# Editing a minibinder against a PRC-barrel domain protein

The target is a PRC-barrel domain protein from Cesiribacter andamanensis.

Target sequence: MENQWSFLKDLKSTTIHLKDGASGGTLDDIVVDLNTGRLAFYTLKSKGFLGEGIDRAALPPNVLRSQRGDVRIMADTDRLRAAPGTADGWPQQYDSQFVDTLYRHYGYSPDHP

Starting binder sequence: SDEVFEALEYLSKKFSKIVSKYSKFVASSGKSGSDSYSKLFRLLEKMYDNFIESVEKGELDDDQIFFYIEVFLDLIEKFVESISS

Folding the sequences together gives this model.
Amino acid sequence: MENQWSFLKDLKSTTIHLKDGASGGTLDDIVVDLNTGRLAFYTLKSKGFLGEGIDRAALPPNVLRSQRGDVRIMADTDRLRAAPGTADGWPQQYDSQFVDTLYRHYGYSPDHP
Amino acid sequence: SDEVFEALEYLSKKFSKIVSKYSKFVASSGKSGSDSYSKLFRLLEKMYDNFIESVEKGELDDDQIFFYIEVFLDLIEKFVESISS
Repeated sequence: MENQWSFLKDLKSTTIHLKDGASGGTLDDIVVDLNTGRLAFYTLKSKGFLGEGIDRAALPPNVLRSQRGDVRIMADTDRLRAAPGTADGWPQQYDSQFVDTLYRHYGYSPDHP
Repeated sequence: SDEVFEALEYLSKKFSKIVSKYSKFVASSGKSGSDSYSKLFRLLEKMYDNFIESVEKGELDDDQIFFYIEVFLDLIEKFVESISS
């Protein structure tokens, strides 16, 4: 296996809420960096708030919060729509530039020990 | 907070049980664990260790910790299901 990512699929569907509390969709898959064991990003299946023809987004874990099973995206919808990994999708093979661009879009640094 | 510590303790107990369940799975299968199951188990261990390290370094707030715990509990459940069938 040369890919440094693993897509952990078919997780328990978790309903997520937008920053304002409205239902935003579900988390679908977890993408894990096999070298570090860190979560690279989540995939979201949206309820149509991303615009026509766009039903998925990549989310760094840094943008998600939970209070007793209430998972919430801590970025507004304009930022989500403009993000890497929304309209353009995400790579299926390890791509550190994609991760760097995704995290920087939301104002985070990639966690590389 | 006390709620975070309780949740982390619960996760720790669940993770300890996965070691026992995986050992029984390997023994009962008549083969050593397959490369795919062994790789997934070691990945879960590495992910858990990284998560705990981040908690200890103060890199995560409480609501992030709760989110990670929910993720780990789901992953553990899926792994246990995979070795039980």

All structures here are predicted, and every effect on binding is read from their computed interface scores rather than measured.

## The far end of helix 3

Trial 1 is L75->G, and predicted affinity falls. In the starting binder, L75 rests against target L8, L11 and I30. Glycine leaves nothing to cover this hydrophobic patch and tends to destabilize helices. Either effect could be responsible, but the variant cannot be placed reliably on the target. The starting design remains the current lead.

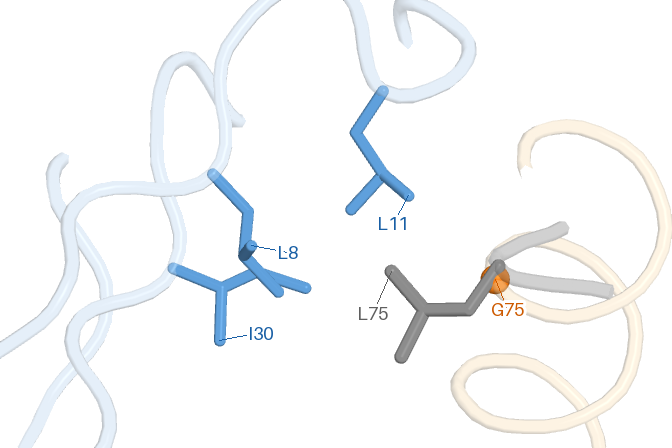
L75->G beside target L8, L11 and I30, with the old side chain in gray, the new one in orange and target residues in blue. Dashes in these pictures mark polar contacts in a single prediction; the discussion ignores those that don't recur across predictions.

Trial 2, K78->R, leaves predicted binding about the same. Binder K78 lies against target D10 and L11 and hydrogen-bonds to the D10 backbone. Arginine keeps these contacts and adds a bond to the L11 backbone, while binder F66 loses touch with target S66. Either long, positive side chain seems to serve, and K78 stays.

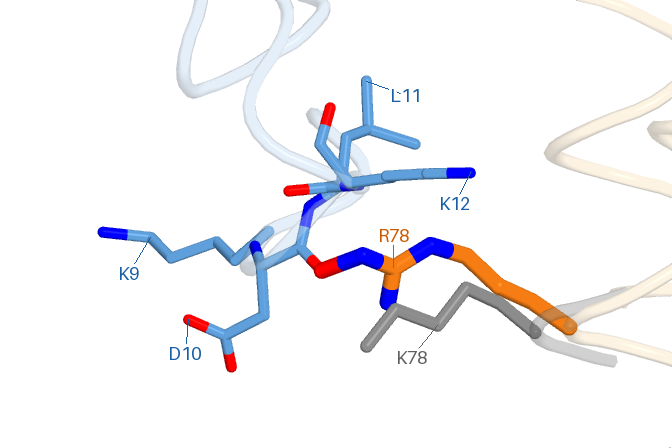
K78->R with target K9, D10, L11 and K12.

## Helix 2 and the middle of helix 3

With N50->Y in trial 3, predicted affinity rises. Binder N50 hydrogen-bonds to the backbone of target T36, whereas tyrosine spreads across T36, G37 and R38. Nearby, binder M47 gains contact with target L8, and binder K46 moves its backbone bond from target N35 to L34. Covering this loop with a broad ring appears to be worth more than the small polar contact it replaces. Y50 is carried forward.

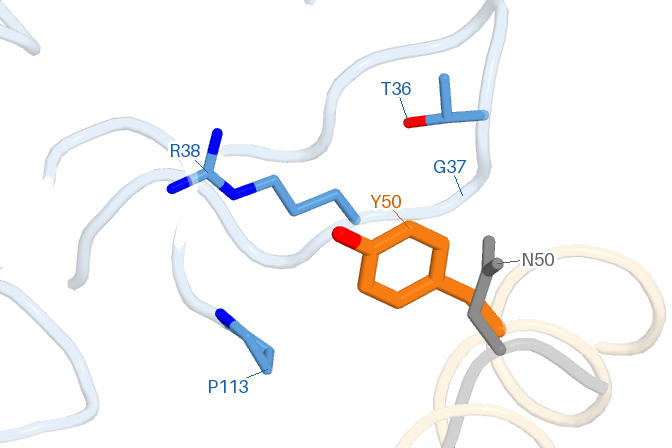
N50->Y with target T36, G37, R38 and P113.

Trial 4 combines F67->L + V71->H + L75->F and is far inferior to the current lead by the score. Leucine at binder position 67 retains target Y42, L64 and V71 but gives up L27 and S66. Binder H71 keeps the valine's contact with target Y42, reaches I30 and hydrogen-bonds to T14. Binder F75 holds target L8 but loses L11 and I30, and binder D63 loses its bonds to target S66 and Q67. A poorer hydrophobic fit is a plausible cause, though no single edit can be blamed. None is kept.

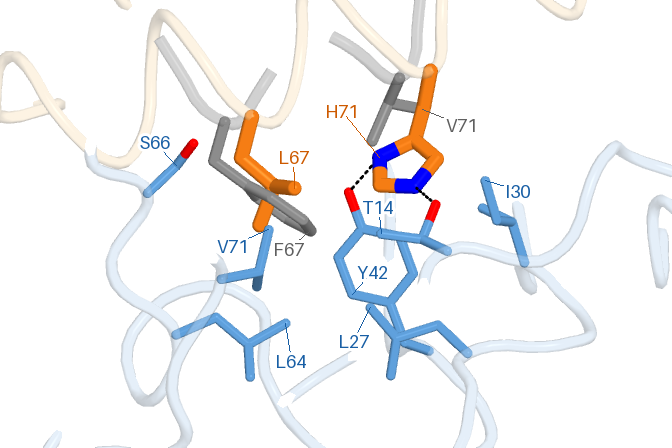
F67->L + V71->H among target T14, L27, I30, Y42, L64, S66 and V71.

## The loop and the start of helix 3

In trial 5, E59->A makes little difference to predicted affinity. Both residues at this binder loop position touch target P113, which binder Y50 also reaches in the variant. The glutamate's charge seems unnecessary for that contact. The current lead keeps E59.

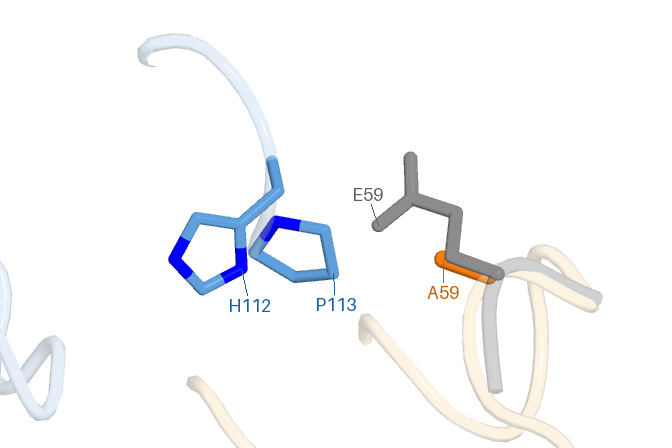
E59->A next to target H112 and P113.

Trial 6 makes D63->G, and predicted binding is stronger. Binder D63 leans on target R65 and Q67, hydrogen-bonds to Q67 and shares a backbone-to-backbone bond with S66. Glycine retains only the backbone bond. Elsewhere, binder V71 gains target I30, while binder E70 loses its bond to the target G69 backbone. The lost contacts do not explain an improvement; perhaps the helix settles more comfortably without a side chain here. G63 joins Y50 in the current lead.

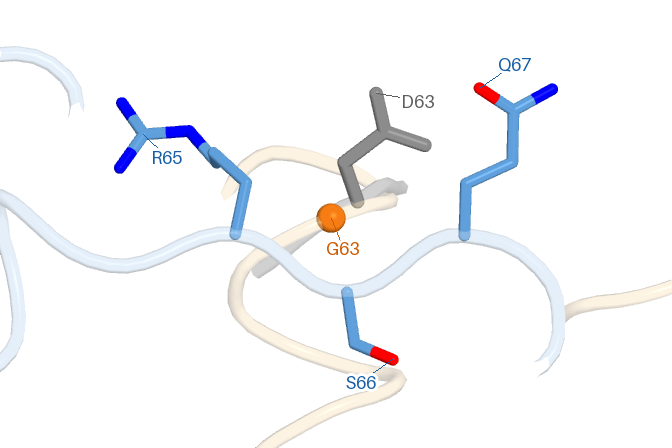
D63->G with target R65, S66 and Q67.

## The polar edge of helix 3 and the preceding loop

Predicted affinity falls sharply in trial 7, V19->E + E70->M + D74->A. Binder position 19, in helix 1, has no lasting target contact in either form. M70 trades the glutamate's hydrogen bond with target S66 for contact with target V71. Binder D74 fits against target L11 and K12 and bonds to the K12 backbone, whereas alanine only grazes L11. Binder M47 and K78 also lose contact with target L8 and L11, respectively. Removing polar anchors along helix 3 is a likely cause, and the set is dropped.

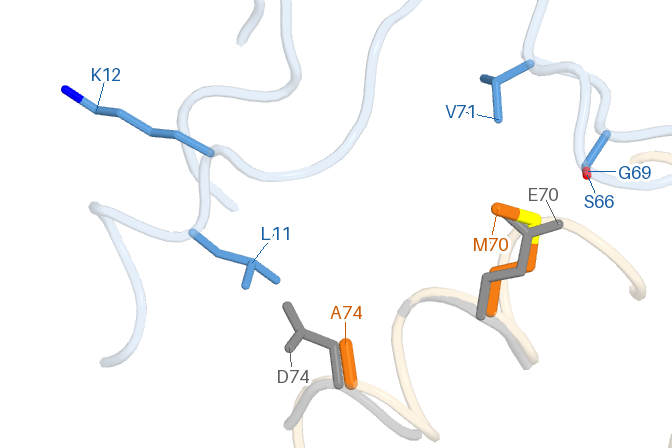
E70->M + D74->A with target L11, K12, S66, G69 and V71.

Trial 8 takes E70->M alone, and predicted binding is weaker. Methionine touches target T14 and V71, and binder F67 gains target L27, but these contacts apparently cannot replace the hydrogen bond to target S66. The decline is smaller than in trial 7, suggesting that V19->E, D74->A or both add to the damage there. E70 stays.

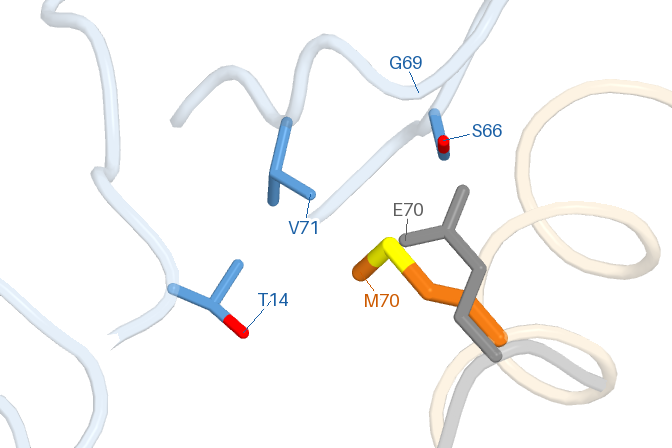
E70->M with target T14, S66, G69 and V71.

Trial 9, S54->A + E70->M + K78->S, is inferior by the score. Binder A54 sits against target P113, which serine only brushes. M70 again exchanges the target S66 bond for contact with T14 and V71. The short S78 loses the lysine's hold on target D10 and L11, and binder D74 loses its bond to target K12. Since E70->M is unfavorable alone, the effects of the other edits remain uncertain. The current lead is unchanged.

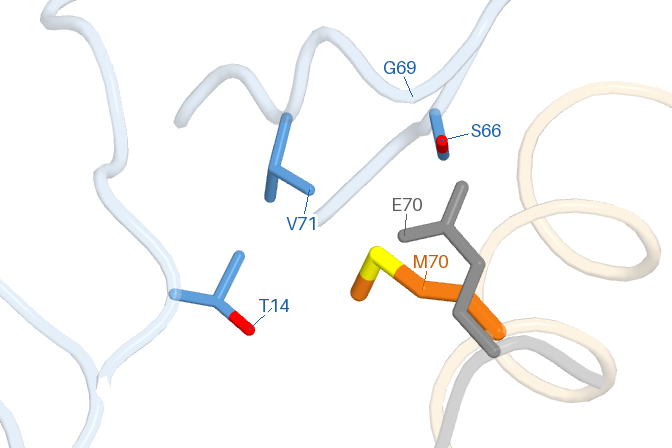
The E70->M edit of trial 9, with target T14, S66, G69 and V71.

Predicted affinity holds about steady with E59->D in trial 10. The shorter acid touches target P113 just as glutamate does. Together with the alanine result, this suggests that binder position 59 is fairly indifferent to side-chain length. The edit is not carried forward.

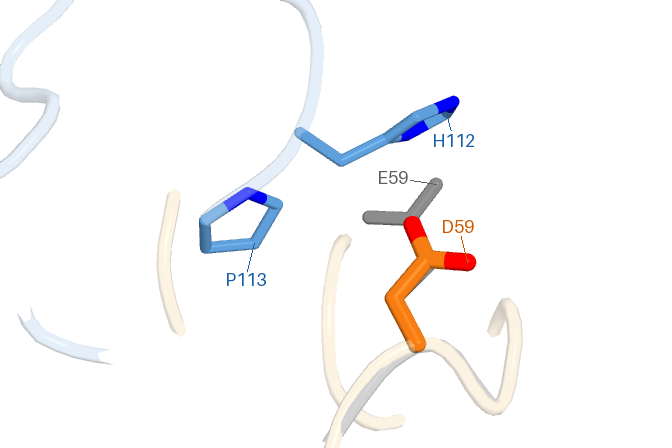
E59->D next to target H112 and P113.

Trial 11 introduces D74->F, and predicted affinity falls. The ring keeps contact with target L11 but loses K12, including the backbone hydrogen bond that aspartate can accept and phenylalanine cannot. Its neighbors suffer too: binder L75 loses target L11, and binder K78 loses target D10. A small acceptor seems to seat this end of the helix better than a bulky hydrophobic group, and D74 stays.

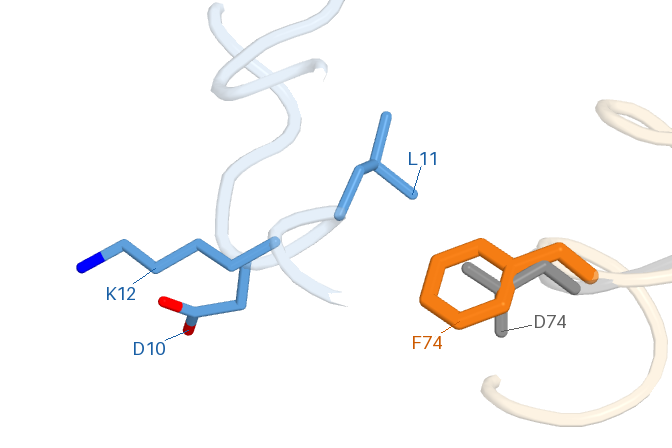
D74->F with target D10, L11 and K12.

For trial 12, G63->D + F66->M + K78->N, predicted binding is weaker. The restored binder D63 touches target R65 and S66 and bonds to Q67, but lacks the glycine's backbone bond to S66. Binder M66 loses the phenylalanine's contact with target S66. N78 still bonds to the target D10 backbone but no longer lies along D10 and L11. Reversing the favorable edit of trial 6 probably contributes, although the three effects are not separated. All are discarded.

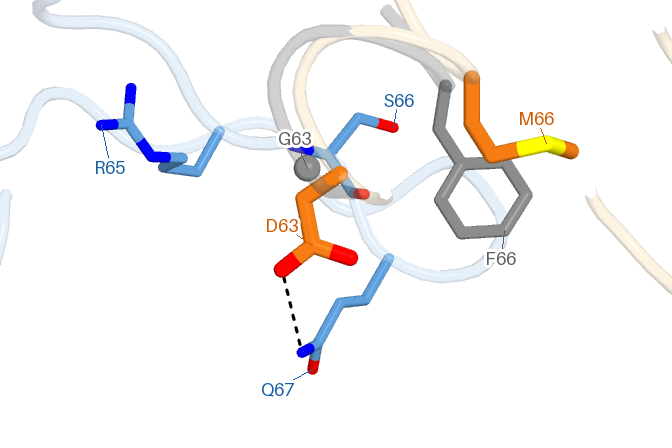
G63->D + F66->M with target R65, S66 and Q67.

## Helix 2 and the neighboring face of helix 3

Trial 13, S36->D, is roughly level with the current lead by the score. Neither serine nor aspartate at this helix 2 position makes sustained contact with the target, so the added charge presumably has little to act on. The binder keeps S36.

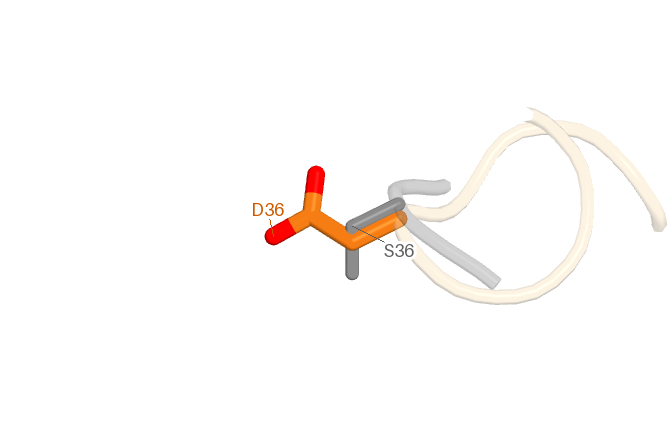
S36->D, with no target residue near enough to be drawn.

Trial 14 applies Y50->R + E70->S + L75->I, and predicted binding is much weaker. Binder Y50 covers target T36, G37, R38 and P113, while arginine contacts only R38 and brings positive charges together. Binder S70 loses the glutamate's bond to target S66, probably for lack of reach. I75 preserves the leucine's contacts with target L8 and L11. Repulsion, lost loop coverage and the missing bond may all outweigh the contacts that binder L43 and K46 gain. The edits are dropped.

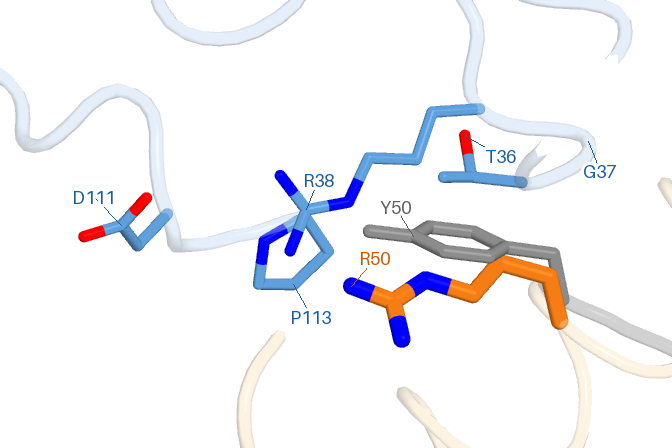
Y50->R with target T36, G37, R38, D111 and P113.

## The first turns of helix 3 and the adjoining loop

With Q64->R in trial 15, predicted affinity falls. Binder Q64 rests against target R65. Arginine keeps that contact, reaches target N62 and hydrogen-bonds to the P113 backbone, and binder K46 and F67 gain contacts too. However, it puts a positive charge close to target R65, which may cost more than these additions return. Q64 stays.

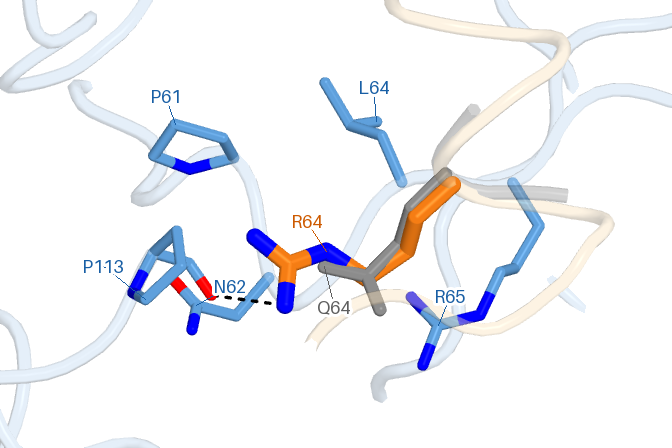
Q64->R with target P61, N62, L64, R65 and P113.

Trial 16, Q64->N, is far inferior by the score. Asparagine has the same amide as glutamine on a chain one carbon shorter, yet the variant has no dependable modelled position on the target, so contacts cannot explain the result. Less reach toward target R65 and a lower preference for helices are both possible reasons. The current lead again keeps Q64.

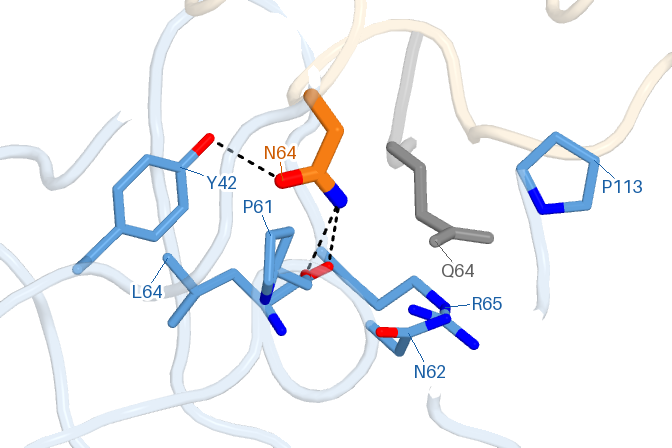
Q64->N with target Y42, P61, N62, L64, R65 and P113.

Predicted binding is weaker after E70->R in trial 17. Arginine lies against target T14 and V71 and bonds to the G69 backbone, but the glutamate's hydrogen bond to target S66 is gone. As with methionine, new contacts do not appear to make up for that bond, and E70 is retained.

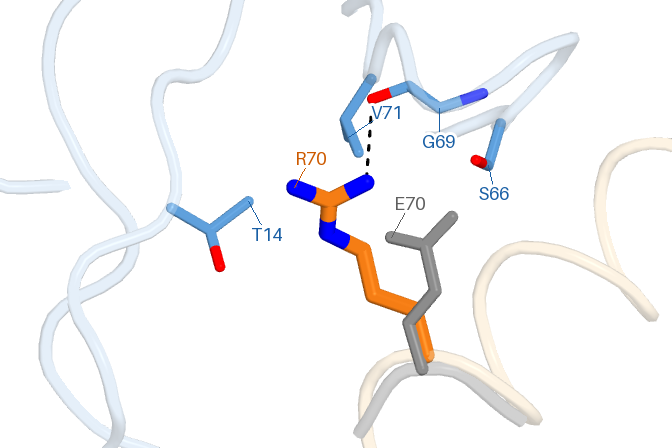
E70->R with target T14, S66, G69 and V71.

Trial 18 combines I18->M + F66->M + Y68->R, and predicted affinity rises. Binder position 18 has no persistent target contact before or after, and M66 touches target S66 as F66 does. The clearest change is at binder position 68, where tyrosine rests on target L39 but arginine lies against P61 and hydrogen-bonds to the P113 backbone. A long, flexible donor suits an exposed backbone oxygen and could explain the gain, but no variant isolates it. All three edits enter the current lead.

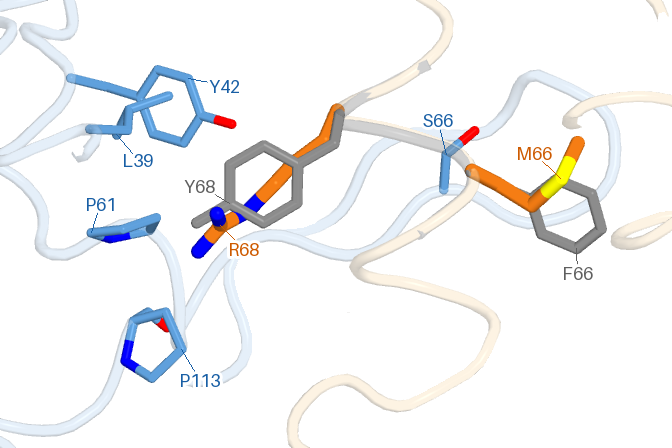
Y68->R + F66->M with target L39, Y42, P61, S66 and P113.

In trial 19, D61->E leaves predicted affinity essentially unchanged. Binder D61 both rests against target R65 and forms a salt bridge with it, while glutamate keeps only the salt bridge. The negative charge seems to matter more than the exact length. D61 stays.

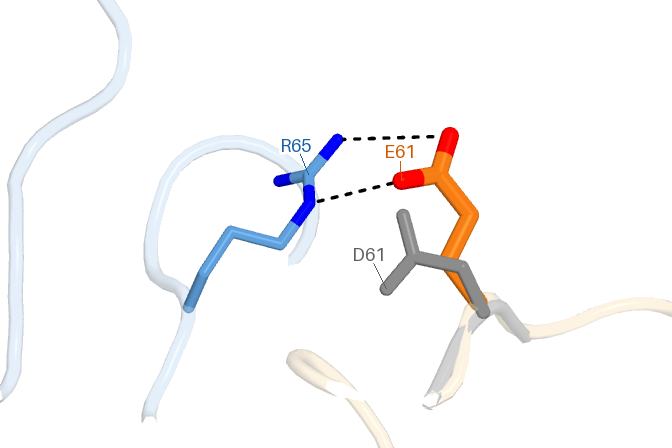
D61->E beside target R65.

## The whole interface

The best design overall comes from trial 18 and carries I18->M + N50->Y + D63->G + F66->M + Y68->R. Its predicted binding is far stronger than that of the starting design, and its interface is modelled with confidence.

Final binder sequence: SDEVFEALEYLSKKFSKMVSKYSKFVASSGKSGSDSYSKLFRLLEKMYDYFIESVEKGELDDGQIMFRIEVFLDLIEKFVESISS

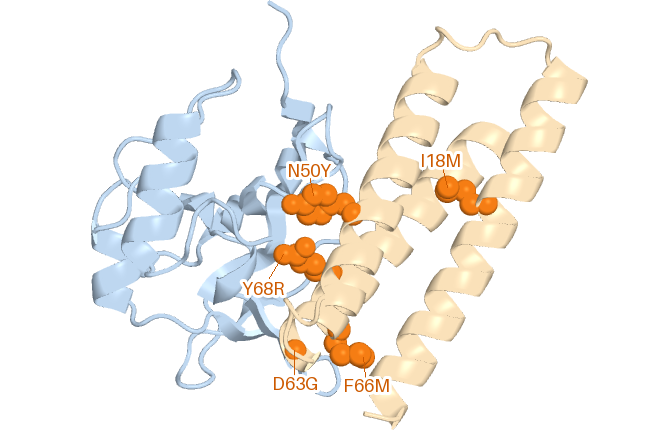
The final complex, with the target in pale blue, the binder in pale orange and side chains that differ from the start as orange spheres.

The predictions favor a hydrophobic stripe along binder helix 3: F67 against target Y42, L64 and V71, binder V71 against target I30, and L75 against target L8 and L11. Polar anchors border this stripe, with binder E70 bonding to target S66, D74 to the target K12 backbone, and lysine or arginine at 78 to the target D10 backbone.

Around target R65 and S66, they favor an acid at binder position 61, glycine at 63 and glutamine at 64. On helix 2, they favor tyrosine at 50 over the target's T36 to R38 loop, with binder L43 and M47 supplying nearby hydrophobic contacts that no trial edits. Arginine at binder position 68 is favored at least in the company of M18 and M66. Binder positions 36 and 59 tolerate the substitutions tried.

The predictions disfavor removing the side chain at binder position 75, shortening Q64, and trading the hydrogen bonds of E70 or D74 for hydrophobic contact. They also suggest keeping positive charges away from target R38 and R65, even where a longer side chain would touch more of the target.